Fitting a minibinder to an archaeal Mop domain-containing protein

This site poses a problem of mixed chemistry. Greasy helical surfaces lie beside an exposed β-strand edge, with charged side chains scattered around both. A binder has to cover the hydrophobic patches and satisfy the strand's backbone without stranding a charge. Our target is an archaeal Mop domain-containing protein, and our binder has 67 residues. Every structure and binding outcome here is computed, and none is measured.

The target sequence: MTVNLEGKTIELEQERFELLENINRASSISSACLHMGISYRTAVNWLKDIERKAGGKPVQSIRGGRNKGLTLLTELGHKLLEAYYSAQSIHRPGFIKSFIELRLSARNILTGHVKHVTEGDVISMVSVDLDGHQEVKSIITTDSLKRLKISPGDPVFIILKATETLLMKR

The starting binder: SEDEEELEAMREVAVFIAKALGYKNYTVDKSLDENSKTVIVEDDDGSTVVTLSQQHGSSEIILIVFQ

The two are predicted to dock like this:
């Protein structure tokens, strides 16, 4: 598989990109290996292959405060995944959600349709009926509402960053 | 700024979606106002293809794909 990264053409097997994807999700090489059904030695060899071909380390280790380290993607590793999703978009339409999650740093992509629009002078509220029979309300400027032509019945995605959600135990 | 970086990310998502839908000719309008960020992609007939919007200070991005 061939991707372009900052004007350089890089050829890597698809499994190399899948390894980066699984490391990004799990923050752990061992957990990525378990998910993919490969040995740790194989993953280390694939990471070395990525480094050799891309010209830099795709991952970095961060020390945990108690024997638990994290493995995160480097900036290069993130850029490699972005290029992978971009190159695959035509052939794998399901990668749209993965690209949104990576590029917007958003883990929550909710689907629904516009239920109701309450138009104010400056600020409007859009009620969205989510798949799964819950509702979310979003605030938008009335100018944006009109420019975007948001109307009841419109199918929408609500993209929500995980860092901005609050948990309360029931 | 973080708002300009987020707007650029939203533009990239909009272009990615337009390409994934098979559009070869489209225009992109991005706007950073005092209250919001918006991206609008239109085809060569002027029809809306995809929009993204986010109010400043909000964790929500509204994405609409017109099919």
């Amino acid at each position: 598989m061939t991707v372009n990264l900052e004007g350089k053409t890089i050829e890597l097997e698809q499994e190399r990109f899948e390894l980066l994807e699984n490391i990004n999700r799990a923050s752990s090489i061992s957990s990525a290996c378990l998910h993919m059904g490969i040995s740790y030695r194989t993953a280390v060899n694939w990471l070395k292959d990525i480094e050799r071909k891309a010209g830099g380390k795709p991952v970095q280790s961060i020390r945990g405060g108690r024997n638990k380290g994290l493995t995160l993607l480097t900036e290069l590793g993130h850029k490699l995944l972005e290029a992978y999703y971009s190159a695959q978009s035509i052939h794998r339409p399901g990668f749209i959600k993965s690209f949104i999650e990576l590029r917007l740093s958003a883990r929550n992509i909710l689907t629904g349709h516009v239920k109701h629009v309450t138009e104010g002078d400056v600020i409007s509220m859009v009620s969205v009926d989510l798949d799964g029979h819950q509702e979310v309300k979003s605030i938008i400027t009335t100018d944006s509402l009109k420019r975007l032509k948001i109307s009841p019945g419109d199918p929408v995605f609500i993209i929500l960053k995980a860092t901005e959600t609050l948990l309360m135990k029931r | 700024s973080e708002d300009e970086e987020e707007l650029e990310a939203m533009r990239e998502v909009a272009v990615f979606i337009a390409k994934a839908l098979g559009y070869k000719n489209y225009t992109v309008d991005k706007s950073l106002d005092e209250n919001s960020k918006t991206v609008i992609v239109e085809d060569d007939d002027g029809s809306t293809v995809v929009t993204l919007s986010q109010q400043h200070g909000s964790s929500e991005i509204i994405l609409i794909v017109f099919q």

In the starting model, the binder's first helix lies against target I96, F99, I100, R103 and L104. Its fourth strand pairs with target F157 and I159, while its middle strands cover target L148. All replacements are in the binder, and each variant is compared with the parent sequence, meaning the best design so far.

1. In the E60Q variant, predicted recognition of the target is about equal to that of the parent sequence. E60, in a binder loop, hydrogen-bonds to target S138 and rests on I158. Glutamine keeps both contacts and adds a hydrogen bond to the target's K137 backbone. The negative charge therefore seems dispensable, but with no gain we keep glutamate.

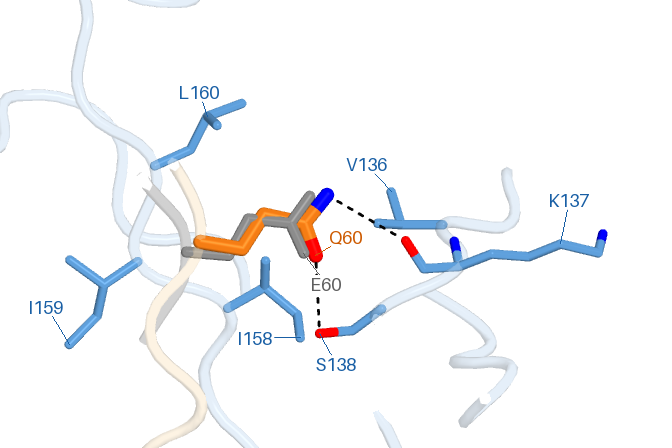
E60Q near target K137, S138 and I158, with the old side chain gray, the new one orange and target residues blue. Here and below, any dashes link polar atoms that lie close in one sampled model; only those that persist from model to model count as bonds in the text.

2. For the N35D and L63R variant, binding to the target probably deteriorates. Loop residue N35 only grazes target T141, whereas L63, on the fourth strand, pairs with the backbone of target F157 and lies against F157 and I159. No reliable pose emerges. A charge on that hydrophobic surface is a plausible cause, though N35D may contribute.

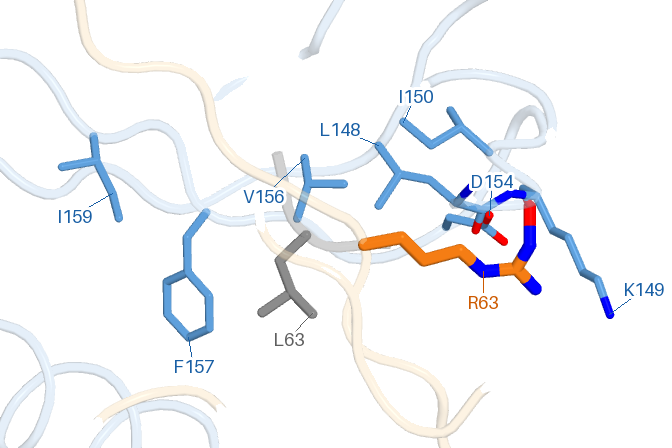
L63R beside target V156, F157 and I159.

3. As a result of E6D and I40V, predicted affinity decreases. In the parent sequence, E6 on the first helix forms a salt bridge with target K161, and I40 on the second strand contacts target R147 and L148. Both replacements remove a carbon, so either might fall short of its partners. The variant cannot be placed confidently enough to tell.

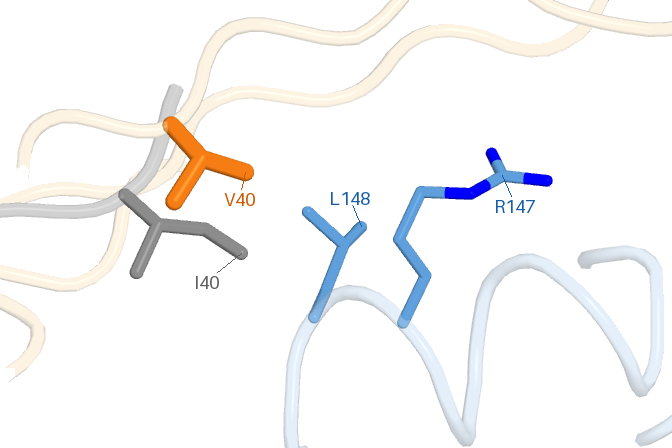
I40V next to target R147 and L148.

4. With T38W and I61V, the binding outlook is likely neutral. On the second strand, T38 merely brushes target S144 and R147, while tryptophan settles against R147 and L148. On the fourth, V61 keeps the backbone bond to target I159 but no longer reaches L104. Binder D29 also loses its salt bridge to R147. Gains and losses may cancel, and the parent sequence stays.

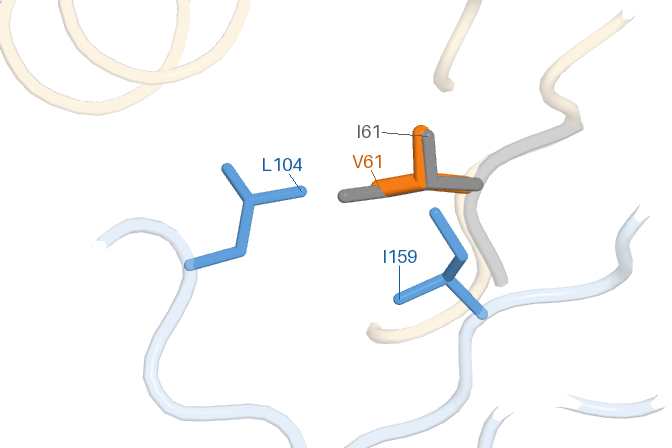
I61V beside target L104 and I159.

5. Now we change E6W and K19W, both in the first helix. The predicted hold on the target is looser. K19 has no steady partner in the parent sequence, and tryptophan at position 6 cannot form the salt bridge to target K161. That loss or the added bulk might be responsible, but we have no dependable pose to inspect.

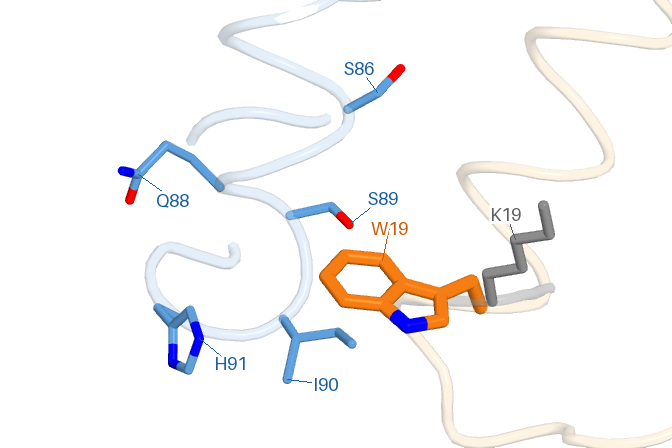
K19W, overlaid on the parent's pose, near target S89, I90 and H91.

6. In the E6F and I17E variant, modelled recognition is poorer than in the parent sequence, and the pose is uncertain. Phenylalanine removes the charge facing target K161, while glutamate puts a charge where helix residue I17 meets hydrophobic target I96. Every E6 replacement so far accompanies a decline, but none comes alone, so the salt bridge's importance remains unproven.

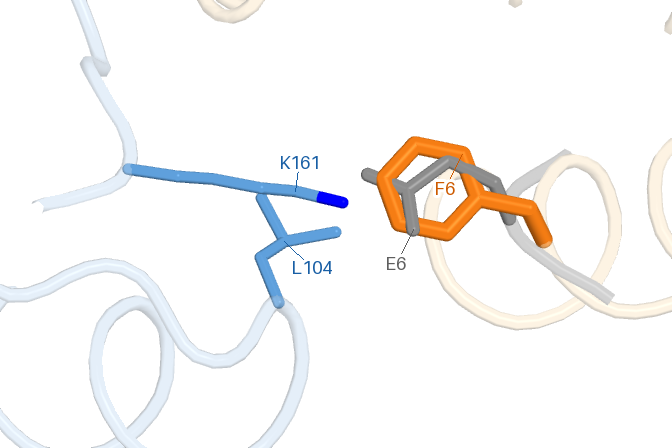
E6F, overlaid on the parent's pose, near target L104 and K161.

7. For the V13L variant, binding probably deteriorates. Helix residue V13 nestles among target F99, I100, R103 and L104, and with leucine the model finds no convincing pose. This single replacement is informative because both side chains are hydrophobic. We can infer that shape matters, with a space that suits compact valine and accommodates a longer side chain poorly.

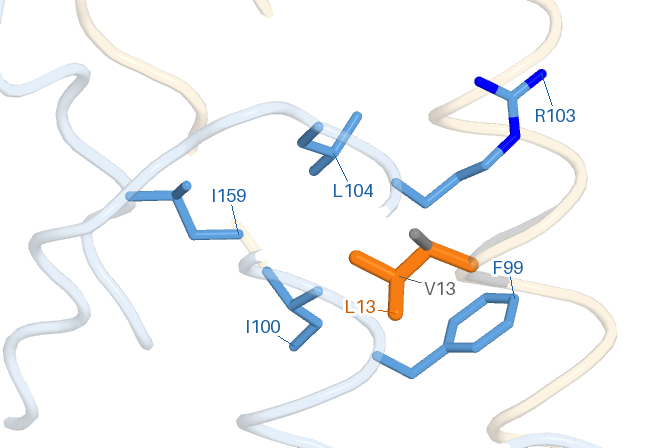
V13L, overlaid on the parent's pose, among target F99, I100, R103 and L104.

8. As a result of E8R, predicted affinity holds. Whether glutamate or arginine, this helix residue only skims target R103. Reversing a charge beside an arginine might seem costly, but the position appears too peripheral to matter. We retain E8.

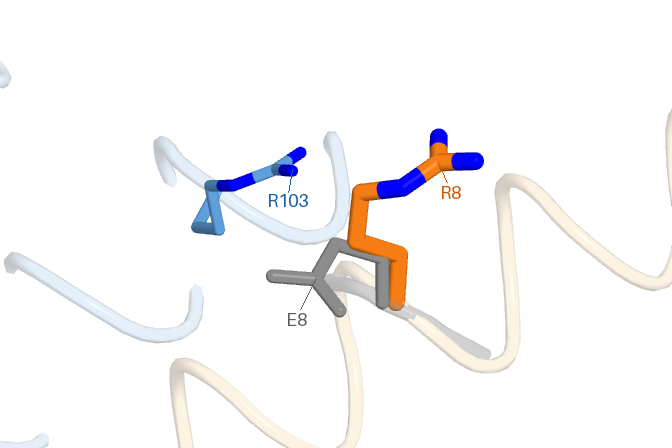
E8R near target R103.

9. For E12D together with I17V, the binding outlook is likely positive. D12 preserves the salt bridge to target R103 and now contacts F99, while V17 still meets I96. Binder F16, K19 and A20 all gain contact with target H91, although binder S59 loses its backbone bond to K161. Shorter side chains may let the helix seat more closely, but we cannot divide the credit. Both replacements enter the parent sequence.

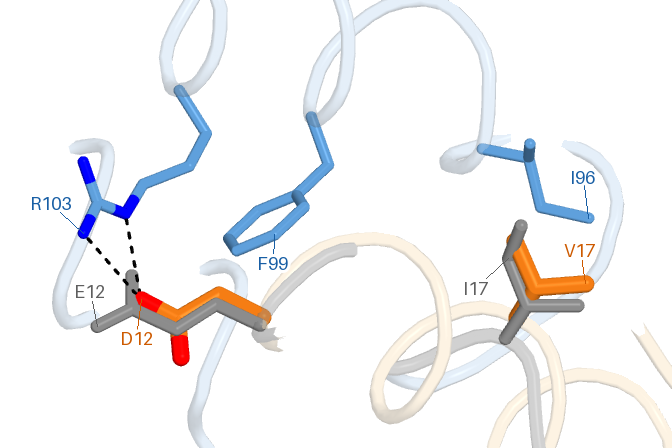
E12D and I17V against target I96, F99 and R103.

10. Next we change F66Y, on the fourth strand, and the predicted hold on the target is tighter. Phenylalanine makes only glancing contact with target L148, K149 and D154. Tyrosine rests on L148 and hydrogen-bonds to its backbone, so the added hydroxyl plausibly anchors the ring. Elsewhere, binder Q55 gains a hydrogen bond to the target's T141 backbone, and binder Q67 meets target P155. We carry Y66 forward.

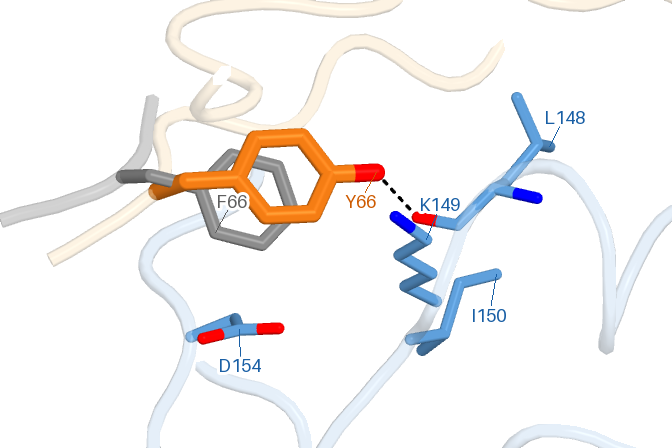
F66Y beside target L148, K149, I150 and D154.

11. In the V13W and L63F variant, predicted recognition is far poorer than in the parent sequence, with no trustworthy pose. Large rings replace the valine enclosed by target F99, I100, R103 and L104 and the leucine lying on target F157. Crowding at position 13 would fit the leucine result, although phenylalanine at 63 could add to the damage.

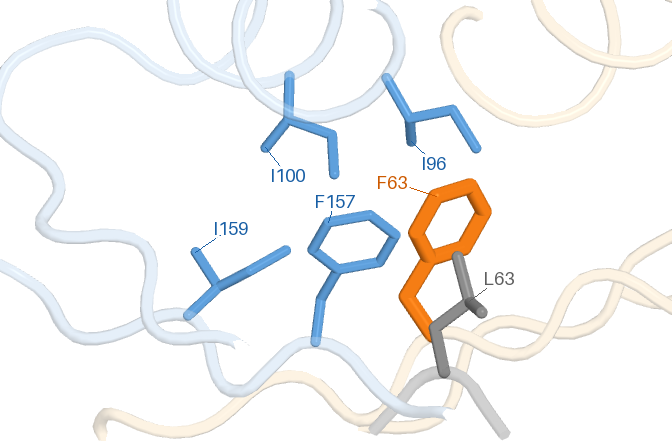
L63F near target I96, I100, F157 and I159.

12. For the F16E and T51K variant, binding probably deteriorates sharply. Helix residue F16 occupies a largely aromatic and hydrophobic patch formed by target Y85, H91, F95, I96 and F99. T51, on the third strand, lies against target L148. The variant has no settled pose. Both replacements bring charge to nonpolar contacts, so either could be costly.

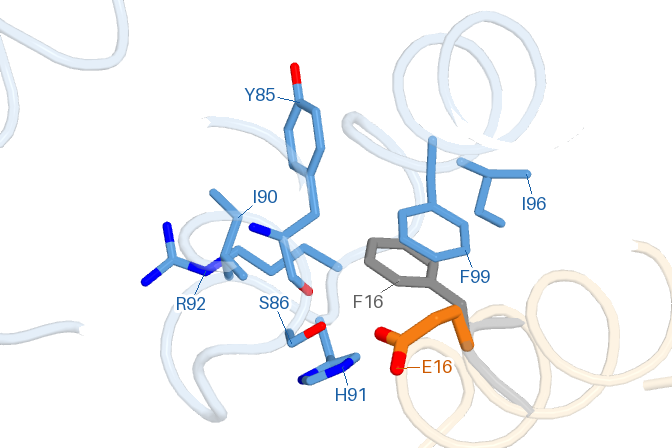
F16E, overlaid on the parent's pose, among target Y85, H91, I96 and F99.

13. As a result of A20S and S53I, predicted affinity increases. In the helix, serine keeps alanine's contacts with target H91, R92, P93 and I96 and adds a hydrogen bond to the R92 backbone. On the third strand, isoleucine covers target L148, which S53 by now scarcely reaches. Binder I40 loses contact with target R147, and Q55 loses its bond to T141. Either new interaction could explain the gain, and both replacements are kept.

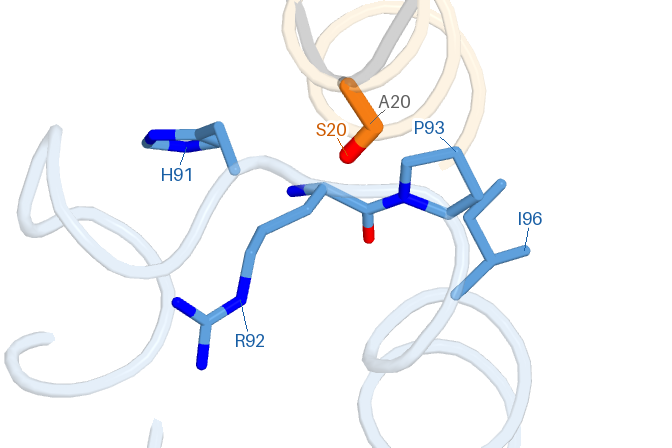
A20S beside target H91, R92, P93 and I96.

14. With L63A and Y66F, the binding outlook is likely strongly negative. A63 still pairs with and touches target F157, and binder V65 gains contact there. F66, however, loses the hydrogen bond to the target's L148 backbone. That fits the earlier benefit of tyrosine, though alanine's smaller hydrophobic surface may also hurt.

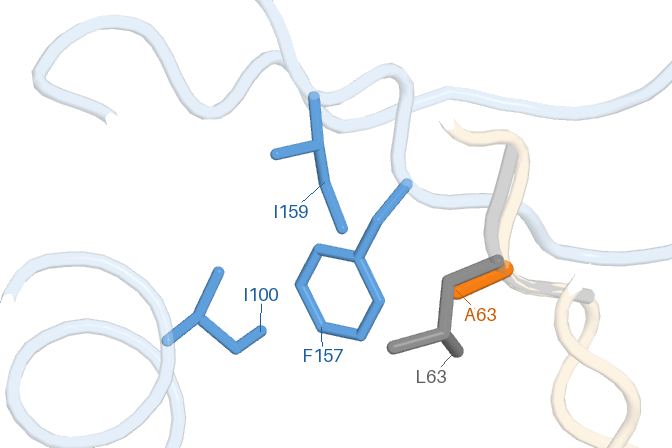
L63A near target I100, F157 and I159.

15. Here we change E60R alone, and the predicted hold is far looser. Glutamate hydrogen-bonds to target S138 and lies against I158 and L160, whereas arginine makes only faint contacts. Binder S20 also loses its contact with target H91 and its bond to R92. Since glutamine was tolerated in an earlier parent, arginine's length or positive charge is a likelier culprit than the missing negative charge.

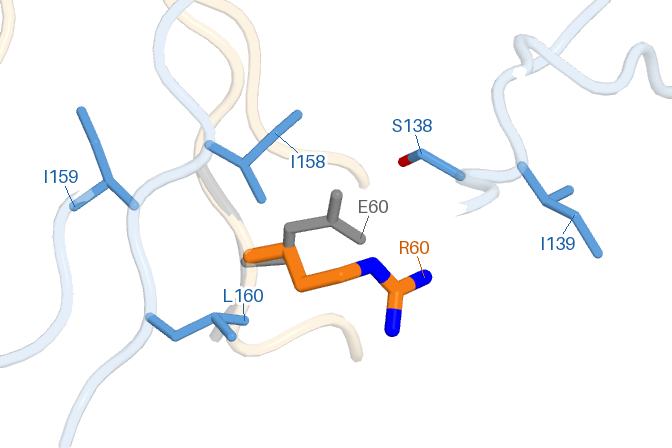
E60R near target S138, I158 and L160.

16. In the S20Q and I61S variant, modelled recognition is far poorer than in the parent sequence. Q20 hydrogen-bonds to target H91 but gives up R92 and P93. S61 loses the packing against target L104 and I159, along with the backbone bond to I159. The pose shifts, with binder I62 taking over that bond and binder D12, V17 and K19 shedding contacts. Position 61 may need a hydrophobic anchor, as valine was tolerated, but Q20 could share the blame.

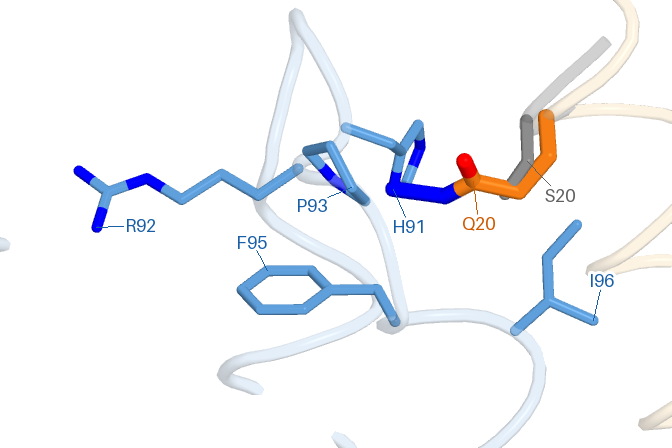
S20Q beside target H91, R92, P93 and I96.

The best design is therefore variant 13, which carries E12D, I17V, A20S, S53I and F66Y. It has a confidently modelled interface and is predicted to bind far better than the starting binder.

Its sequence: SEDEEELEAMRDVAVFVAKSLGYKNYTVDKSLDENSKTVIVEDDDGSTVVTLIQQHGSSEIILIVYQ

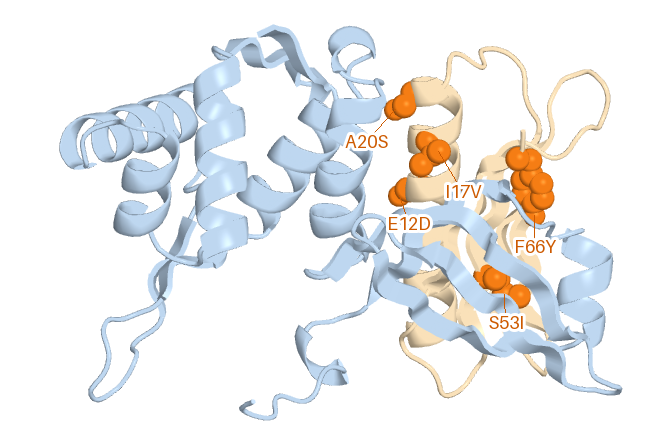
The final complex, with the target pale blue, the binder pale orange and side chains that differ from the start as orange spheres.

So what does this target want? Along the binder's first helix, the predictions favor a compact valine at 13 and an aromatic ring at 16 for the hydrophobic surface around target I96 and F99. Around these, they favor a short acid at 12 facing target R103, a small hydrophobe at 17, and a serine at 20 that reaches the target's R92 backbone. Apart from position 13, these preferences come from paired replacements.

On the sheet, the predictions favor branched hydrophobes at binder positions 61 and 63, where the backbone pairs with target I159 and F157. They also favor covering target L148 with binder I40, T51 and I53, and bonding to its backbone through tyrosine at 66. Position 60 suits glutamate or glutamine facing target S138.

The predictions argue against extra bulk at 13 and arginine at 60. More tentatively, they argue against replacing E6, shrinking 61 or 63 to serine or alanine, and placing charges on the hydrophobic contacts at 16, 17, 51 and 63.